Q: The target is ferredoxin, with this sequence: MTYVVTDECVKCKYTDCVEVCPVDCFYEGEFMLVINPDECIDCGVCVPDCPIDAIKPETPELIEWVERAKHFIEHEKWQVITKKKPALPDADKFKDEKDKFNKYIGV

The starting design is a 73-residue minibinder: PSREERALRRFIRRFLKRKGLSPSLEDRYFVLMFGSLRRLASSRSGRRKLRRLARKPEKREAYTAFIEEAENQ

Computed backbone of the complex, before any changes:
Amino acid sequence: MTYVVTDECVKCKYTDCVEVCPVDCFYEGEFMLVINPDECIDCGVCVPDCPIDAIKPETPELIEWVERAKHFIEHEKWQVITKKKPALPDADKFKDEKDKFNKYIGV
Amino acid sequence: PSREERALRRFIRRFLKRKGLSPSLEDRYFVLMFGSLRRLASSRSGRRKLRRLARKPEKREAYTAFIEEAENQ
């Protein structure tokens, strides 16, 4: 069982959550963050620190997001992030938009 | 307090200080992390994960304590 970063993070990447993770399991790409499911300990500490509520516990409906996280870490070599960074330039524009991964990323 | 509890609180205090987070968060971190680590240590696959994660020196004391307590049950 793991927590997952979902669609809300796409093109926003607020990164508030990375500072509070006691196990440093957040990894960053150009357009979002992911949690490494092999490193997450299911503590949930990070959930309230995401301003757009992008972090959720794994459910069967979210397994696609777990597999995407594994792919980005293992194959696209997304790197660990431990310090907060400025959100992406247009984060506030995209924060309420739905289905962003399919619309803008499409992988 | 048990060995698990002492080790986890030491880890949390060092973590909060390193990150510049308020020390008043210690009890919240403890409650959430203690529950999650105990659940992980309660299964064979969870203990295998904790052993892998304990390779990192900063987590070794806490994770090892949870593994050993569970294995001594």

How does it sit on the target?

A: All structures and outcomes here are computed predictions, plausible but unconfirmed by measurement. From binder helix 1, F11 and F15 cover target P22, while K19 forms a salt bridge with target D24. In helix 2, Y29 and S36 hydrogen-bond to the target backbone, and nonpolar side chains meet target P22, I41, C43 and V45. Helix 3 reaches the target loop from P37 to C40, and helix 4 touches target V23.

Q: Should the binder variant F34->Y be considered a downgrade from the start?

A: No, it is predicted to be a lateral move. Neither ring at this helix 2 position keeps contact with the target, so the added hydroxyl has no partner there. The starting design remains the current lead.

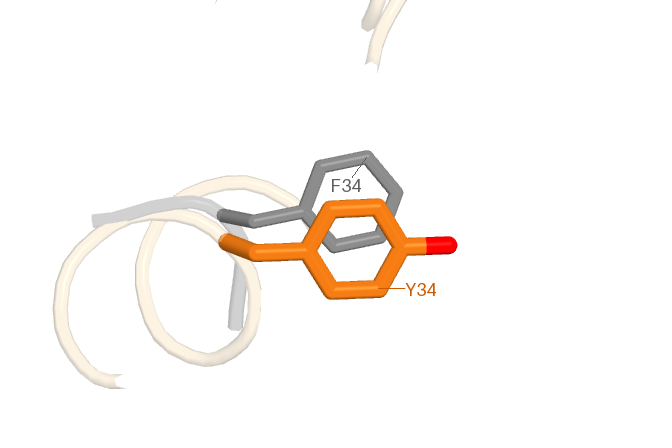
Binder F34->Y, with no target residue close enough to draw; close-ups show old side chains gray, new ones orange and target residues blue. Here and below, any dashes link polar atoms that lie close in one sampled model; the description keeps to bonds found in a majority of the models.

Q: Is A62->P better, worse or the same for binding?

A: Better, by prediction, and it becomes the current lead. Neither residue at this helix 4 site holds the target, but binder M33 gains contact with target I41, and binder K49 with target D38. Proline restricts the backbone and may adjust how the helices sit.

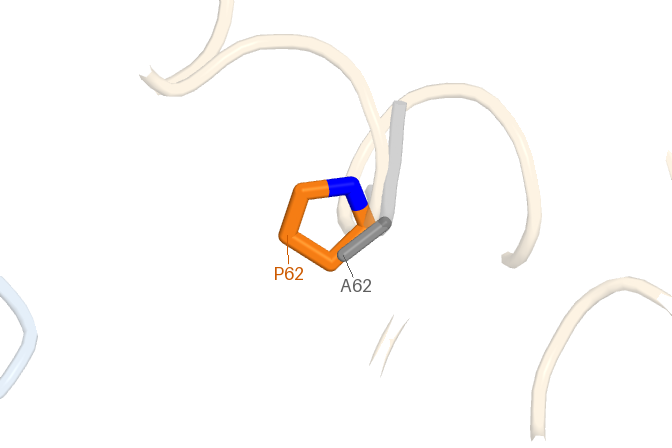
Binder A62->P, with no target residue near enough to show.

Q: Do F15->I and L53->K together strengthen the binder's hold?

A: No, predicted binding gets much weaker, and both are discarded. In helix 1, F15 covers target V20, C21 and P22, whereas isoleucine reaches only P22. In helix 3, L53 lies against target V23 and E39; lysine trades V23 for I41 and hydrogen-bonds to the target's D38 backbone. Binder K19 also switches backbone partners. Either substitution could be responsible.

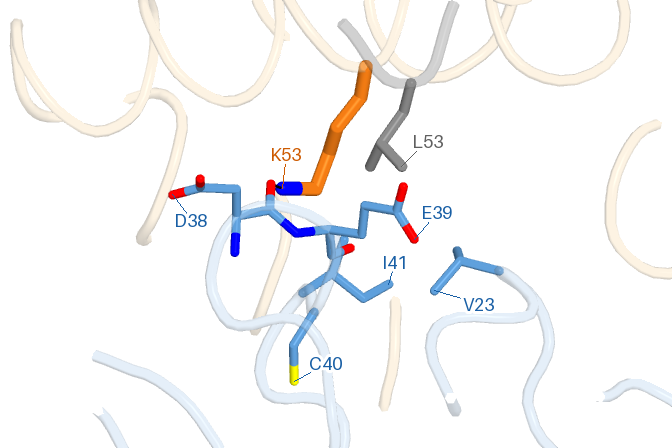
Binder L53->K with target V23, D38, E39, C40 and I41.

Q: Judge the Y63->F variant: does binding drop?

A: No, modelled binding climbs, and F63 joins P62 in the current lead. Tyrosine in helix 4 only grazes target P22 and V23, while phenylalanine settles against V23. Removing the hydroxyl probably lets the ring fit this nonpolar side chain better.

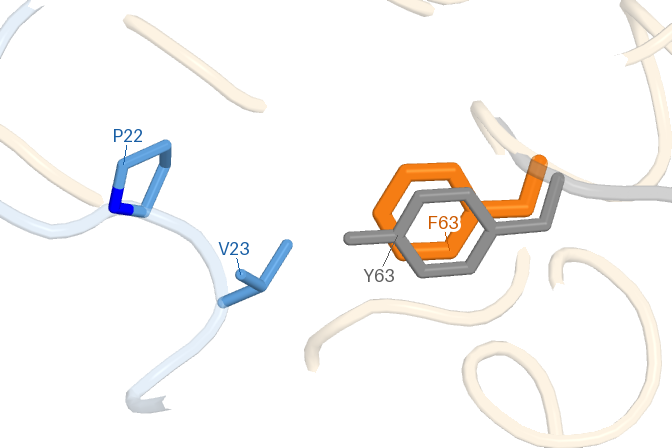
Binder Y63->F beside target P22 and V23.

Q: Is F15->W with K56->M a downgrade from the current lead?

A: Yes, a large predicted downgrade, so neither is kept. Tryptophan still covers target V20, C21 and P22, and binder loop position 56 has no lasting target contact either way. Binder L21 loses target V20, while binder R52 gains packing against target D38. The larger ring may crowd its neighbours, but the pairing leaves the cause open.

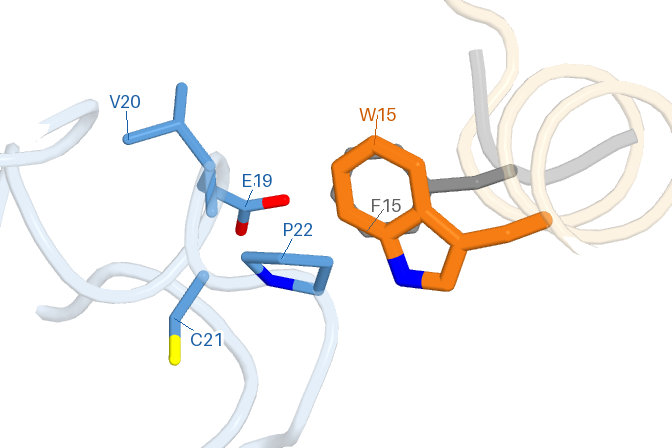
Binder F15->W with target E19, V20, C21 and P22.

Q: Does S24->G come out better, worse or the same?

A: About the same in the predictions, and it is not adopted. Neither residue at this helix 2 position engages the target. Binder S36 loses a hydrogen bond to the target's D42 backbone at no evident cost.

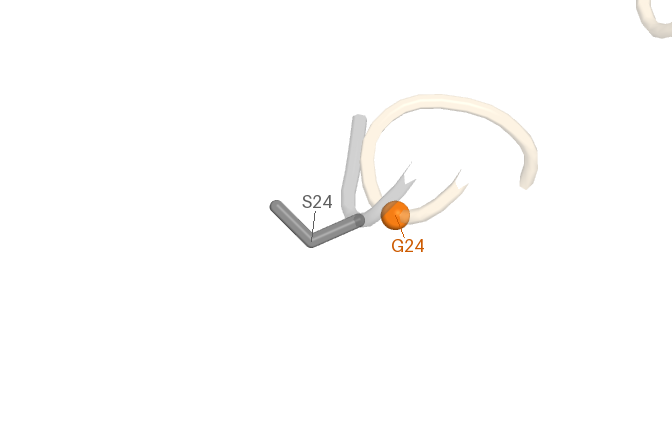
Binder S24->G, with no target residue within drawing range.

Q: Does R28->A strengthen the hold on the target?

A: No, expected binding stays roughly where it is, so R28 remains. This helix 2 arginine only brushes target G44, V45 and P48. Alanine gives up those light touches, which apparently contribute little.

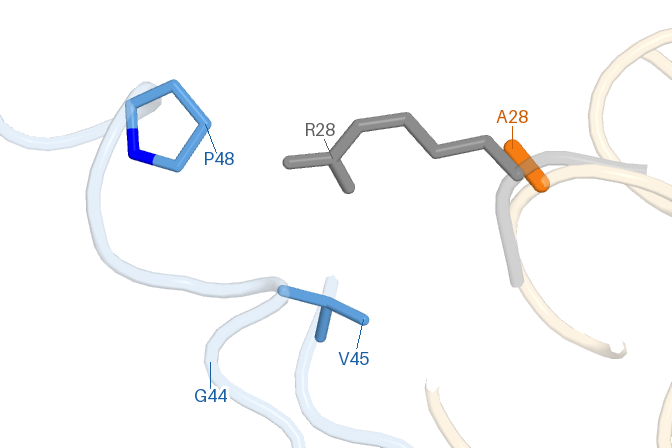
Binder R28->A near target G44, V45 and P48.

Q: Judge F15->M: does binding drop?

A: No, computed binding holds steady, and F15 stays. Methionine keeps target P22 but loses V20 and C21. Meanwhile, binder R18 gains a salt bridge with target D24, and binder K19 exchanges its backbone hydrogen bond at target T82 for bonds at E19 and C21. These may offset the lost packing.

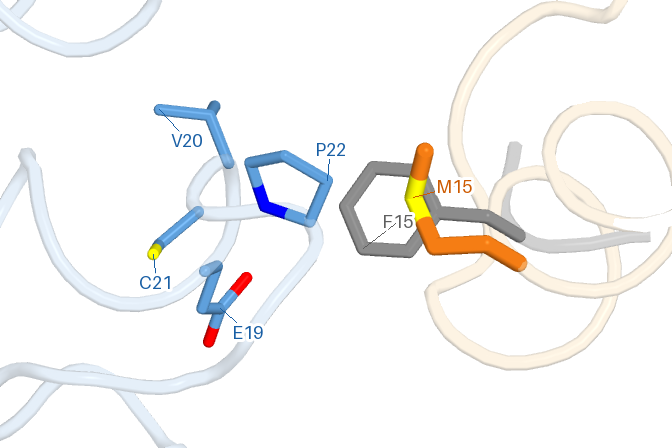
Binder F15->M with target E19, V20, C21 and P22.

Q: Should S36->N count as a downgrade?

A: No, it is essentially a sideways step in the predictions, and is not carried forward. Both small polar residues hydrogen-bond from helix 2 to the backbone of target D42, and asparagine also rests against it. Gains elsewhere, including a salt bridge from binder R39 to target D42, come with binder L21 losing target V20.

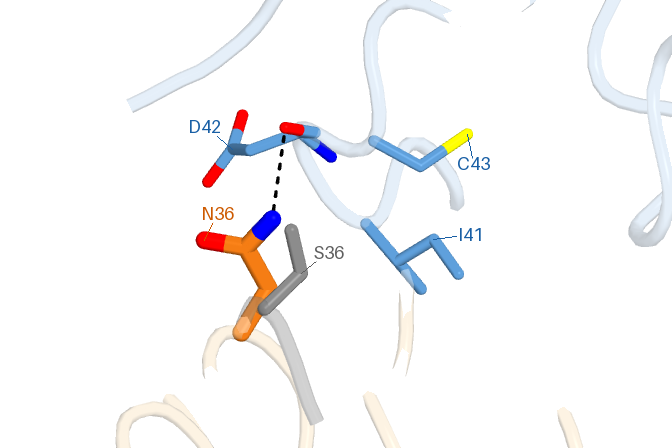
Binder S36->N beside target I41, D42 and C43.

Q: Is P1->Q with K59->Y better, worse or the same?

A: Better, as modelled, and both enter the current lead. Position 1, at the binder's tip, has no stable target contact before or after. In helix 4, K59 touches target V23, hydrogen-bonds to its backbone and pairs with target D24. Tyrosine retains only the V23 packing, and binder S36 loses its bond to target D42. A ring may suit that valine, but the contacts do not clearly explain the gain, and neither substitution can claim it alone.

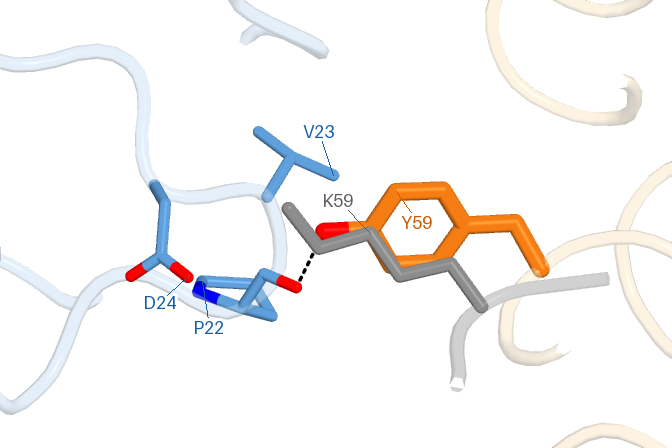
Binder K59->Y with target P22, V23 and D24.

Q: Does F63->D tighten the binder's grip?

A: No, predicted binding becomes far weaker, so F63 is retained. Aspartate loses the ring's contact with target V23, and new contacts from binder M33, S36 and R52 do not compensate. A short, charged side chain probably suits neither the nonpolar valine nor the acidic surface around it.

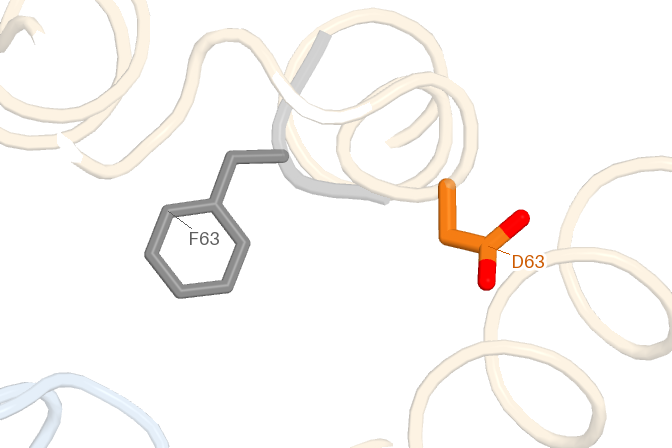
Binder F63->D, with the old binder laid onto the new pose and no target residue close enough to draw.

Q: Judge the K49->M variant: does binding fall?

A: No, it is expected to hold level, and the current lead stands. From helix 3, lysine hydrogen-bonds to the backbone of target P37 and C40 and leans on D38. Methionine instead lies along target E39, C40 and I41, so packing seems able to replace those bonds.

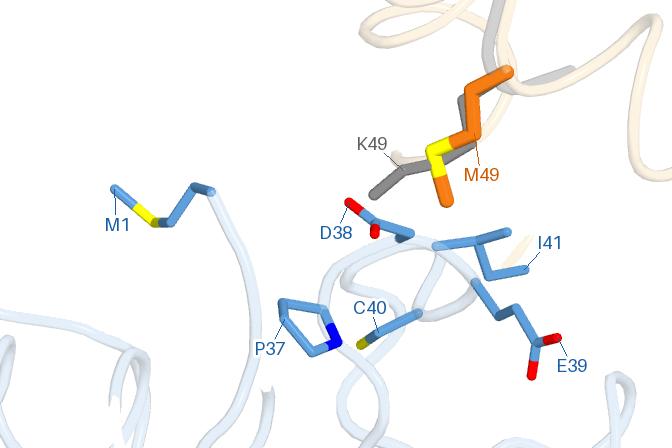
Binder K49->M with target M1 and P37 through I41.

Q: Is Y29->E with K49->Y a downgrade?

A: Yes, a severe one by prediction, and both are dropped. In the current lead, helix 2's Y29 hydrogen-bonds to the target's V20 backbone and contacts V45, while binder K49 holds target P37 and C40. The variant cannot be placed reliably, so its contacts are unknown. Glutamate may be repelled by the acidic target, or the new tyrosine may fit poorly.

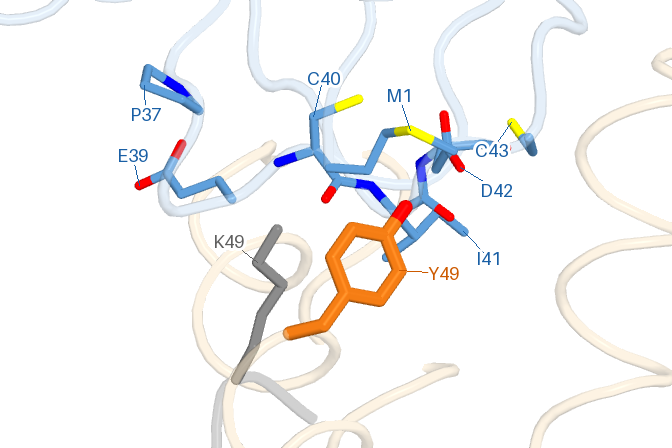
Binder K49->Y, laid onto the earlier design's pose, with target M1, P37 and E39 through C43.

Q: Is M33->I better, worse or the same as the current lead?

A: The same, near enough, in computed binding, so M33 stays. From helix 2, methionine touches target P22, and isoleucine adds target C43 and V45. However, binder Y29 loses its hydrogen bond to target V20, which may cancel the benefit.

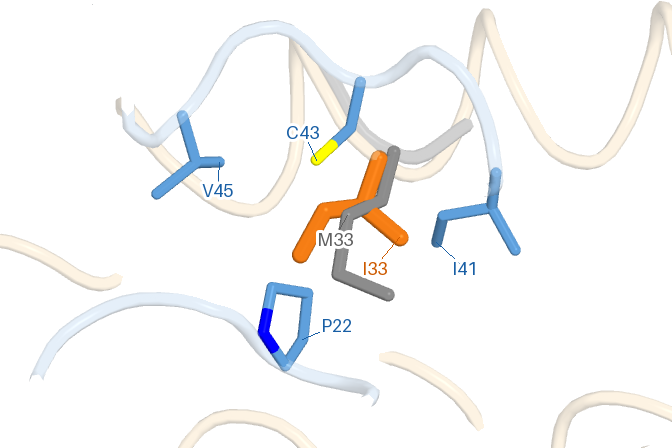
Binder M33->I among target P22, I41, C43 and V45.

Q: Does S36->M strengthen binding?

A: No, modelled binding weakens, and serine is kept. In the current lead, S36 hydrogen-bonds to the backbone of target I41 and sits against C43. Methionine replaces both with packing on target D42. Since asparagine is tolerated in an earlier lead, this spot probably favors a compact side chain that can bond to the backbone.

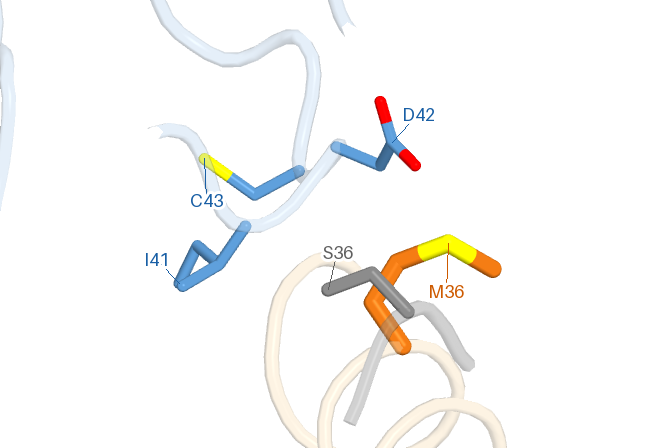
Binder S36->M beside target I41, D42 and C43.

Q: Judge L37->M: does binding drop?

A: No, it holds steady in the predictions, and the current lead is unchanged. Both nonpolar side chains just skim target I41 from helix 2, as might be expected of a conservative substitution. Binder S36 adds a contact with target D42 without clear benefit.

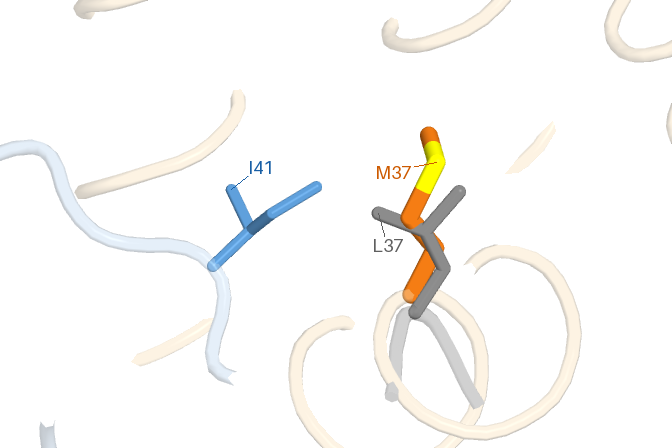
Binder L37->M near target I41.

Q: Should L37->K be considered a downgrade?

A: Yes, a large predicted downgrade, so L37 stays. Lysine loses the light touch on target I41, although binder R39 and K49 gain hydrogen bonds to the target backbone at D42 and M1. So small a loss hardly explains the result. With methionine tolerated, the likelier cause is a charge in nonpolar surroundings, perhaps disturbing the binder's own packing.

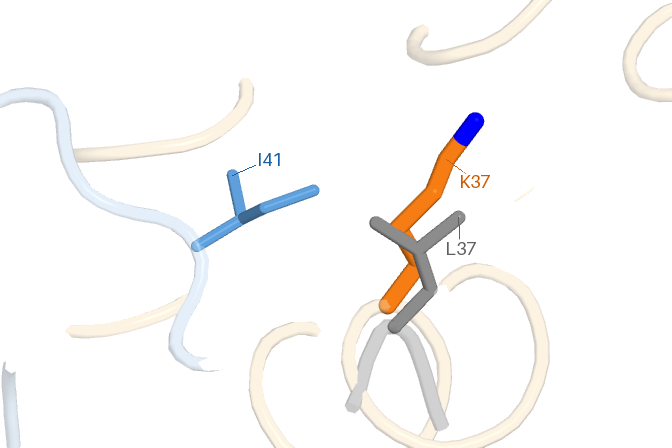
Binder L37->K near target I41.

Q: Does R28->K strengthen the binder's hold?

A: No, computed binding is roughly unchanged, and the substitution is left out. Arginine grazes target G44, V45 and P48, and lysine only P48. As with alanine, this suggests a tolerant position at the rim.

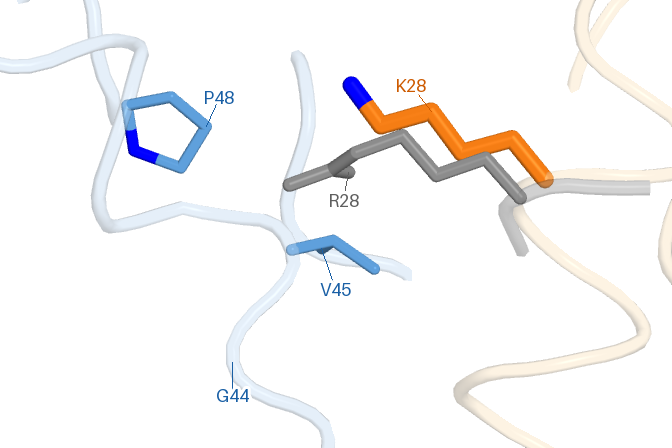
Binder R28->K near target G44, V45 and P48.

Q: Which design is best overall?

A: The one carrying P1->Q, K59->Y, A62->P and Y63->F, which is predicted to bind far better than the start, with a confidently modelled interface. Its sequence is: QSREERALRRFIRRFLKRKGLSPSLEDRYFVLMFGSLRRLASSRSGRRKLRRLARKPEYREPFTAFIEEAENQ

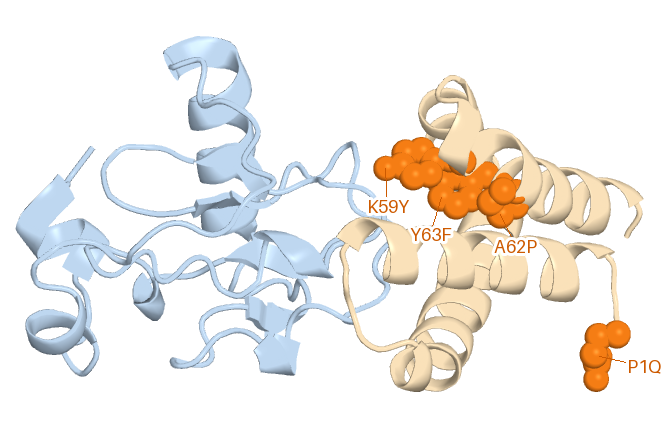
The final complex, with the target pale blue, the binder pale orange and side chains that differ from the start as orange spheres.

Q: What does this target want from a binder?

A: The predictions favor nonpolar cover over target V20 through V23. Binder F11, F15, L21 and M33 supply much of it, with the rings of Y59 and F63 on target V23. Binder Y29 and L32 cover target V45, and binder L40 meets target I41. Around this packing, binder Y29, S36, K49 and R52 hydrogen-bond to the target backbone, and binder K19 pairs with target D24.

Within the binder, the predictions favor phenylalanine at 63, a small polar residue at 36, a nonpolar one at 37, and proline at 62 despite its lack of target contact. Methionine is tolerated at 15 and 49, and extra contacts alone do not ensure a gain. They disfavor aspartate at 63, lysine at 37 and methionine at 36. They also argue against I15 with K53, W15 with M56, and E29 with Y49, though only as pairs.